Side-chain changes in a nanobody designed against SepF

SepF is a bacterial cell division protein. The site considered here combines a helical face, neighbouring strands and loops, with hydrophobic residues lying among charged ones.

Target sequence: MFGIQMRKKIIELKNTLFGRRKEENEPEEFIEIPPRKEEKTAKILLKYFVMTDFADVKPIVDSLREGYTIALVKIKPLRDKDITELKRAIEKIKKTVSAIGGDVVGIEEDYIIATPGFVGVYRGESEM

Starting nanobody: EVQLVESGGGLVQPGGSLRLSCAASGFTHIYVVEIHWVRRAPGKGEELVARIHALLDETYYADSVKGRFTISADISKNTAYLQMNSLRVEDTAVYYCARVRLRVIGGGLRYVVDHWGQGTLVTVSS

The two are predicted to dock like this:
């Protein structure tokens, strides 16, 4: 109880020195519980990507080829900048997904999801 | 505000061809959504004729039109097309284009038709 209260005081004092704004580079004080390595190595990962340039397609394709990644990809930045480059990037993603037997779907106008072959994206019919 | 404007309808004889256009404005890219062509014949309900997701290169055709109709999109014109060949009397209908998206609604993903055009009449008659 005492240690938690002291940490809250230190955080509040730092915030007061910068007015009510958090300092961007201010280190956080907290008790960290180390992650367990075994749990992370066995998991299917959901990775979030932002596509700003065509070159951003490479980490997405590489992650999909590893076979244990569900990719949620924000396409809006590249879409608004250069739709032709977005088309080229998506062709590479589709080719990779096809090769691993996965699924690709667009969400709203701003995202795609790409999955490995043992994962499907539920597209449900309208429930209205 | 998204607007969809159909054009290209008219009167044609059986066996003829028409090309319908669906021009999108007020939002940037038909390429990243689904465009559906839906028809309504007199006294009948709606029938999905064809759909396209141009970014994903995915198309669908109703069995009634397979081999005769082709859906496409032109990114530079922000326009979808329905090429209708070998038209039959039973193809007579008002044809609508619709924007369809997979959206987050009520905590889930659902396909939603969020915009319709006003329709273009196709009449196939001797």
């Amino acid at each position: 109880m005492f240690g938690i209260q002291m940490r809250k005081k230190i955080i509040e004092l730092k915030n007061t020195l910068f007015g009510r704004r958090k300092e961007e580079n201010e280190p956080e004080e907290f008790i960290e519980i180390p992650p367990r390595k075994e749990e992370k190595t066995a998991k299917i990962l959901l990775k979030y990507f932002v596509m700003t340039d065509f070159a951003d397609v490479k980490p997405i394709v590489d992650s999909l080829r590893e076979g244990y990644t569900i990719a949620l990809v924000k396409i809006k930045p590249l879409r608004d900048k250069d739709i032709t480059e977005l088309k080229r990037a998506i062709e590479k993603i589709k080719k990779t997904v096809s090769a691993i037997g996965g699924d690709v779907v667009g969400i709203e106008e701003d995202y795609i999801i790409a999955t490995p072959g043992f994962v499907g994206v539920y597209r449900g019919e309208s429930e209205m | 505000e998204v607007q969809l404007v159909e054009s290209g309808g008219g009167l044609v004889q059986p066996g003829g061809s028409l090309r319908l256009s669906c021009a999108a404005s007020g939002f940037t890219h038909i390429y990243v959504v689904e465009i559906h062509w839906v028809r309504r014949a007199p006294g009948k309900g709606e029938e999905l004729v064809a759909r396209i997701h141009a970014l994903l290169d995915e198309t669908y055709y109703a069995d009634s039109v397979k081999g005769r109709f082709t859906i496409s999109a032109d990114i530079s014109k922000n326009t979808a097309y329905l090429q209708m060949n070998s038209l039959r009397v039973e193809d007579t209908a008002v044809y609508y284009c619709a924007r369809v998206r997979l959206r987050v609604i009520g905590g889930g993903l659902r396909y939603v038709v969020d915009h319709w055009g006003q329709g273009t009449l196709v009449t196939v008659s001797s």

All structures and outcomes below are computed predictions, with no binding experiment behind them. Residues are numbered sequentially along each chain, not by an antibody scheme. Each mutant is made from the running best and compared with it.

Y111T replaces a CDR3 tyrosine that rests against target Arg123. The score is essentially unchanged, and the starting design stays. Thr111 forms a backbone hydrogen bond with target Glu127, and binder Thr28 bonds to target Glu109, but CDR3 loses packing on target Val105 and Glu109. Gains and losses seem to cancel.

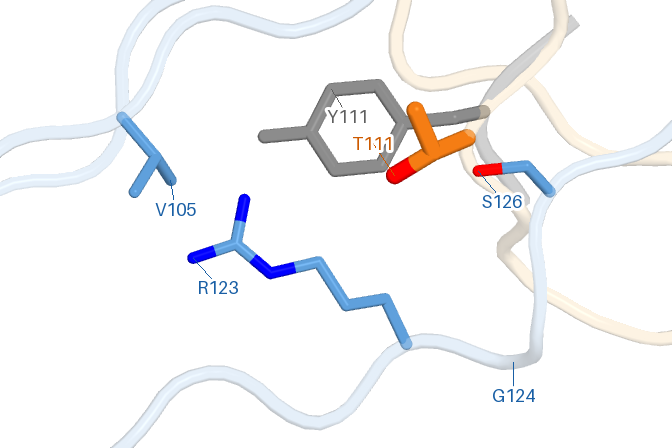
Y111T near target Val105, Arg123, Gly124 and Ser126, with the old side chain gray, the new one orange and the target's residues blue. Each close-up shows one of several predicted models, with close polar atoms joined by dashes; the text follows the consensus of the predictions, so the two can differ.

R101L removes a CDR3 arginine that packs against target Glu108 and Glu109 and forms salt bridges with both. The mutant is superior by the score and becomes the running best. Leu101 still lies against Glu108, and the backbones of binder Ala54 and Leu55 gain hydrogen bonds to target Lys87, although binder Asp114 now sits near the like-charged Glu109. Exposed salt bridges often barely repay the cost of shedding water, which may make these dispensable.

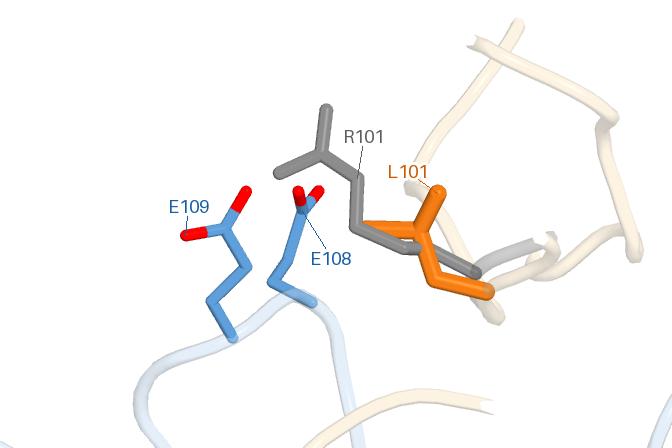
R101L beside target Glu108 and Glu109.

In L109Q, a CDR3 leucine touching target Ile107 becomes polar. The two designs score about alike, so leucine stays. Gln109 hydrogen-bonds to the backbone of target Tyr122, apparently a fair exchange for the hydrophobic contact.

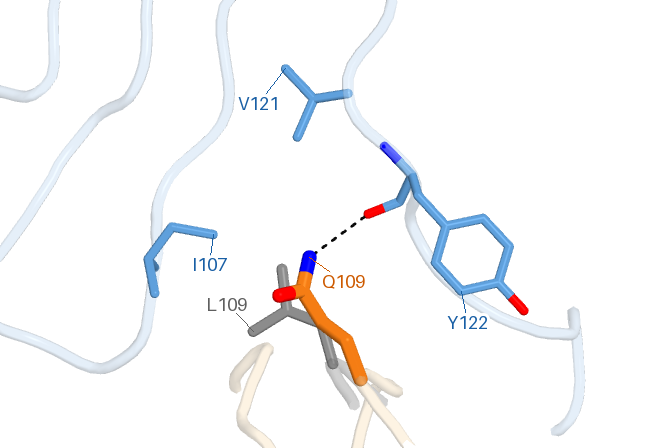
L109Q with target Ile107, Val121 and Tyr122.

Y31L alters a CDR1 residue lying against target Ile83 and Lys87. By the score this mutant is superior, and it is carried forward. Leu31 keeps both partners. In CDR2, Asp57 gains a salt bridge with Lys87 while approaching target Glu91, and Leu56 loses its backbone hydrogen bond to target Lys94. The smaller side chain may let the loops settle differently on the helix.

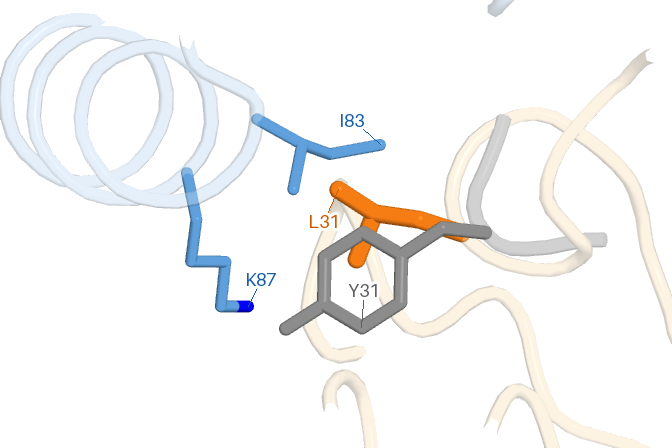
Y31L against target Ile83 and Lys87.

D57N/R103N neutralizes two binder residues: Asp57, paired with target Lys87 near Glu91, and Arg103, which lies along target Glu108 and forms a salt bridge with it. The result is inferior by the score and is set aside. Asn57 holds Lys87 by a hydrogen bond, Asn103 hardly reaches Glu108, and binder Val104 loses its backbone bond to that glutamate. Losing the charge pairs probably matters, though the cost cannot be divided between the mutations.

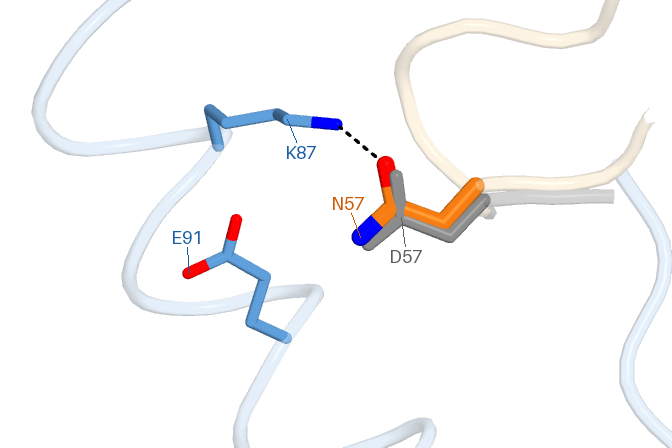
D57N beside target Lys87 and Glu91.

A54V enlarges a CDR2 alanine whose backbone hydrogen-bonds to target Lys87. It proves far inferior by the score, and alanine remains. Val54 only grazes Lys87, and binder Asp57 loses its salt bridge to the same lysine. A branched side chain likely crowds the loop out of the position that supports both interactions.

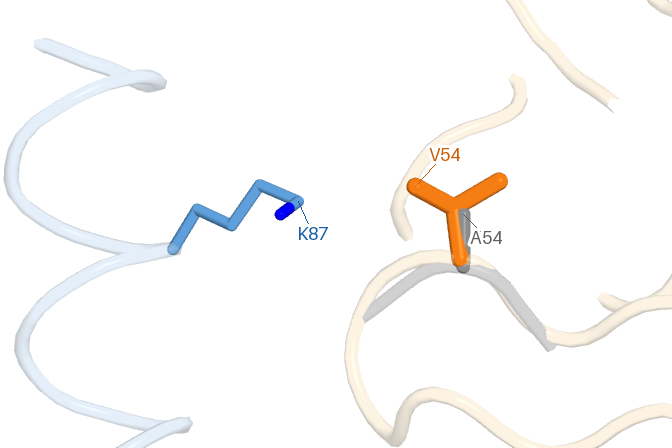
A54V next to target Lys87.

R99E/V104K changes CDR3 Arg99, which forms a salt bridge with target Glu109, and binder Val104, whose backbone bonds to target Glu108. The score places this mutant far below the running best, and it is dropped. Glu99 sets a negative charge beside Glu109, while Lys104 makes scant contact with Glu108 despite its complementary charge. Repulsion and the missing hydrogen bond are both plausible causes.

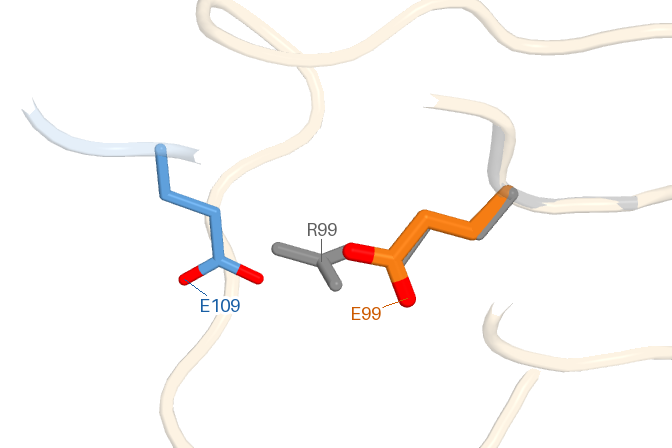
R99E near target Glu109, with the old binder laid onto the new pose.

A54G/L102V shortens two binder side chains. Ala54 bonds through its backbone to target Lys87, while Leu102 contacts target Ile107 and Arg123 and pairs with the backbone of Glu108. The pair is inferior by the score and is not kept. Both backbone bonds survive, but Val102 no longer reaches Arg123, and binder Leu55 loses target Ile90. Reduced packing or a more flexible CDR2 could be responsible.

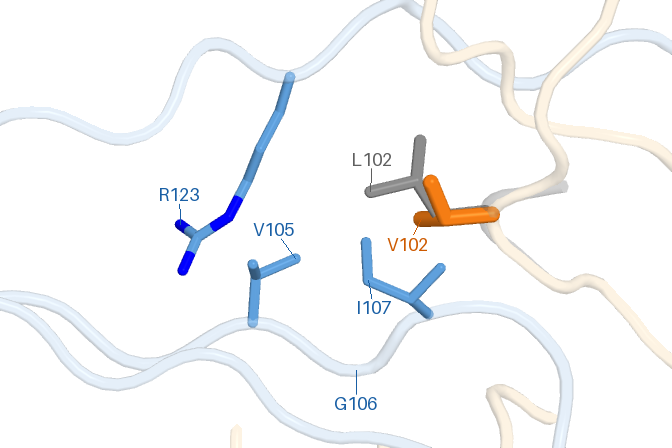
L102V among target Val105, Gly106, Ile107 and Arg123.

L31Y/L109I restores tyrosine where binder Leu31 meets target Ile83 and Lys87, and reshapes binder Leu109, which touches target Ile107. Little changes in the score, and the running best stands. Tyr31 keeps the same partners and Ile109 shifts to target Tyr122. Binder Asp57 loses its salt bridge, and binder Leu56 leaves target Val104. Given the earlier advantage of Leu31, Ile109 may be compensating, but the contacts do not settle this.

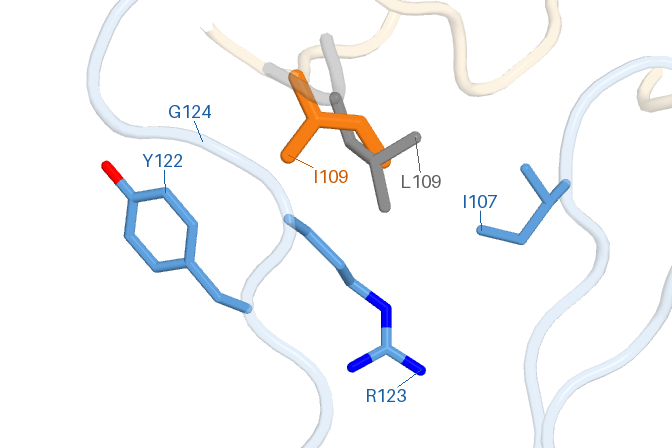
L109I with target Ile107, Tyr122, Arg123 and Gly124.

V104P puts proline in place of the binder valine whose backbone bonds to target Glu108. The mutant is roughly level by the score and is not adopted. Proline has no amide hydrogen to donate and packs against Glu108 instead, while binder Arg103 loses its salt bridge there. A new backbone bond between binder Leu109 and target Gly124 may help offset these losses.

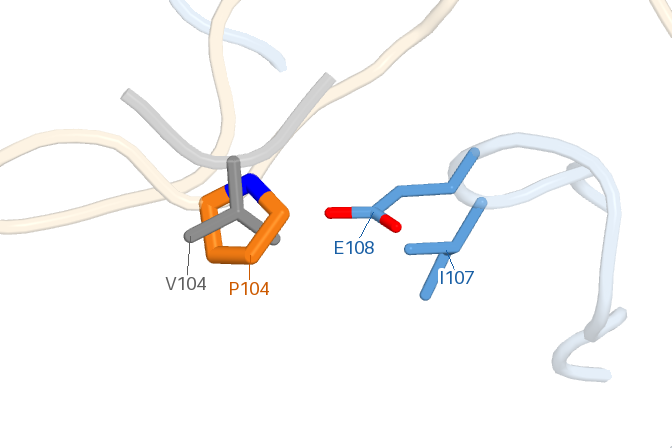
V104P beside target Ile107 and Glu108.

E58D shortens the CDR2 acid paired with target Lys94. The score shows no clear difference, so glutamate is retained. Asp58 makes the same salt bridge, suggesting that the flexible lysine accommodates either length.

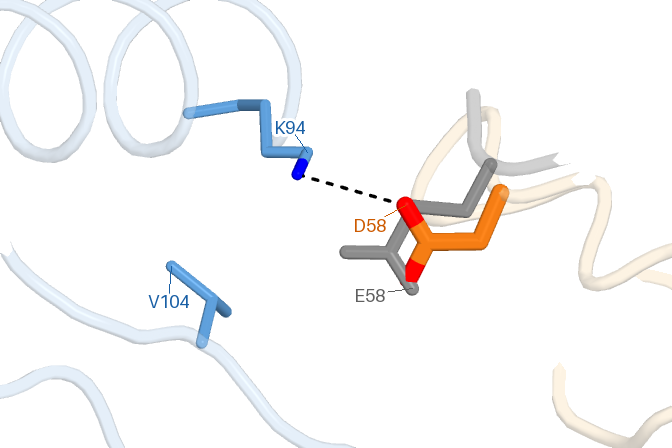
E58D with target Lys94 and Val104.

L55D places a charge at a CDR2 leucine that nestles against target Leu86 and Ile90 and bonds through its backbone to Lys87. This mutant is far inferior by the score and is discarded. It cannot be placed reliably on the target, so its contacts are unknown. The likely problem is the cost of burying a carboxylate against a hydrophobic patch.

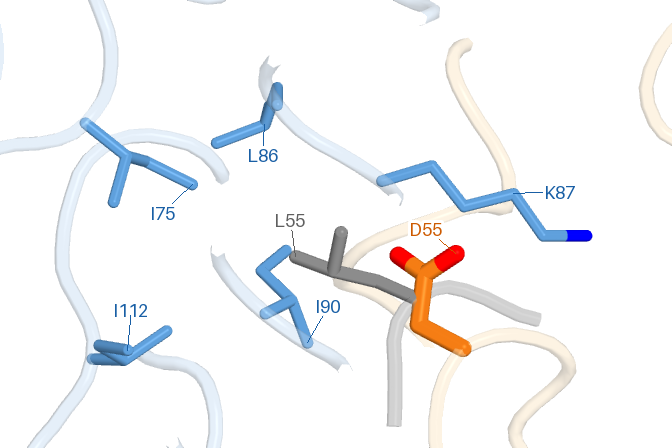
L55D with target Ile75, Leu86, Lys87, Ile90 and Ile112.

V32G strips the side chain from a CDR1 valine touching target Arg79 and Glu109. Glycine is inferior by the score, and valine stays. Gly32 merely brushes these residues and their neighbours, and binder His29 loses target Ile83. Binder Leu31 gains contacts with Arg79, and binder Leu56 regains its bond to target Lys94, but these apparently do not replace the lost packing.

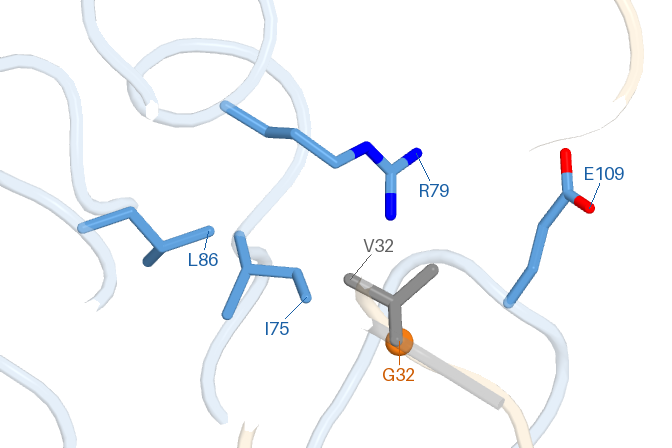
V32G among target Ile75, Arg79, Leu86 and Glu109.

E34Q/R110I changes CDR1 Glu34, which has no stable target contact, and CDR3 Arg110, which at this stage only skims target Arg123, Glu125 and Ser126. Superior by the score, the mutant becomes the running best. Ile110 packs against Glu125, binder Leu109 gains a backbone bond with target Gly124, and Gln34 still has no lasting partner. Closer seating of CDR3 is a plausible reason, although an indirect contribution from Gln34 cannot be excluded.

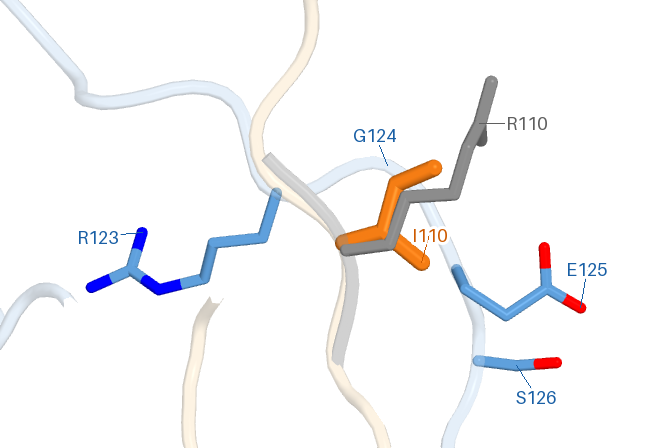
R110I along target Arg123, Gly124, Glu125 and Ser126.

L102Y introduces an aromatic ring where binder Leu102 contacts target Ile107 and Arg123 and pairs with the Glu108 backbone. The score ranks it inferior, so leucine is kept. Tyr102 preserves the backbone bond and the Arg123 contact but trades Ile107 for target Val105, and binder Tyr111 comes away from Arg123. The ring may be too bulky to fit without displacing its neighbours.

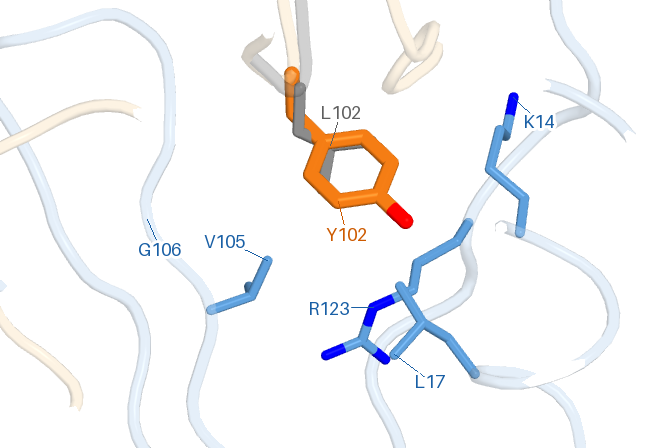
L102Y with target Lys14, Leu17, Val105, Gly106 and Arg123, the old binder laid onto the new pose.

The best design overall carries Y31L/E34Q/R101L/R110I. It is far superior to the starting nanobody by the score, and its interface is predicted with confidence.

Final sequence: EVQLVESGGGLVQPGGSLRLSCAASGFTHILVVQIHWVRRAPGKGEELVARIHALLDETYYADSVKGRFTISADISKNTAYLQMNSLRVEDTAVYYCARVLLRVIGGGLIYVVDHWGQGTLVTVSS

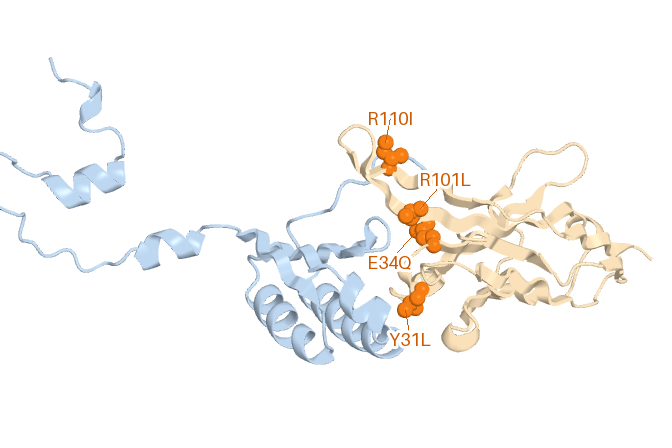
The final complex, with the target pale blue, the binder pale orange and the side chains that differ from the start as orange spheres.

On the helical face of SepF, the predictions favor aliphatic packing: binder Leu55 on target Leu86 and Ile90, binder Leu31 on target Ile83 and Lys87, and binder Val32 against target Arg79. They prefer a small alanine at binder position 54, with its backbone bonded to Lys87. Binder acids at 57 and 58 meet target Lys87 and Lys94, and either acid serves at 58.

Around target Ile107, Glu108 and Glu109, the predictions favor leucines at binder positions 101 and 102, the latter anchored by backbone pairing. Arginines at 99 and 103, isoleucine at 110 and glutamine at 34 also belong to the preferred binder, though each is tested only in a double mutant. Binder positions 109 and 111 tolerate polar replacements, and 104 accepts proline. The changes to avoid for predicted binding are an acid at 55, branching at 54, glycine at 32, tyrosine at 102 and, probably, an acid at 99 facing target Glu109.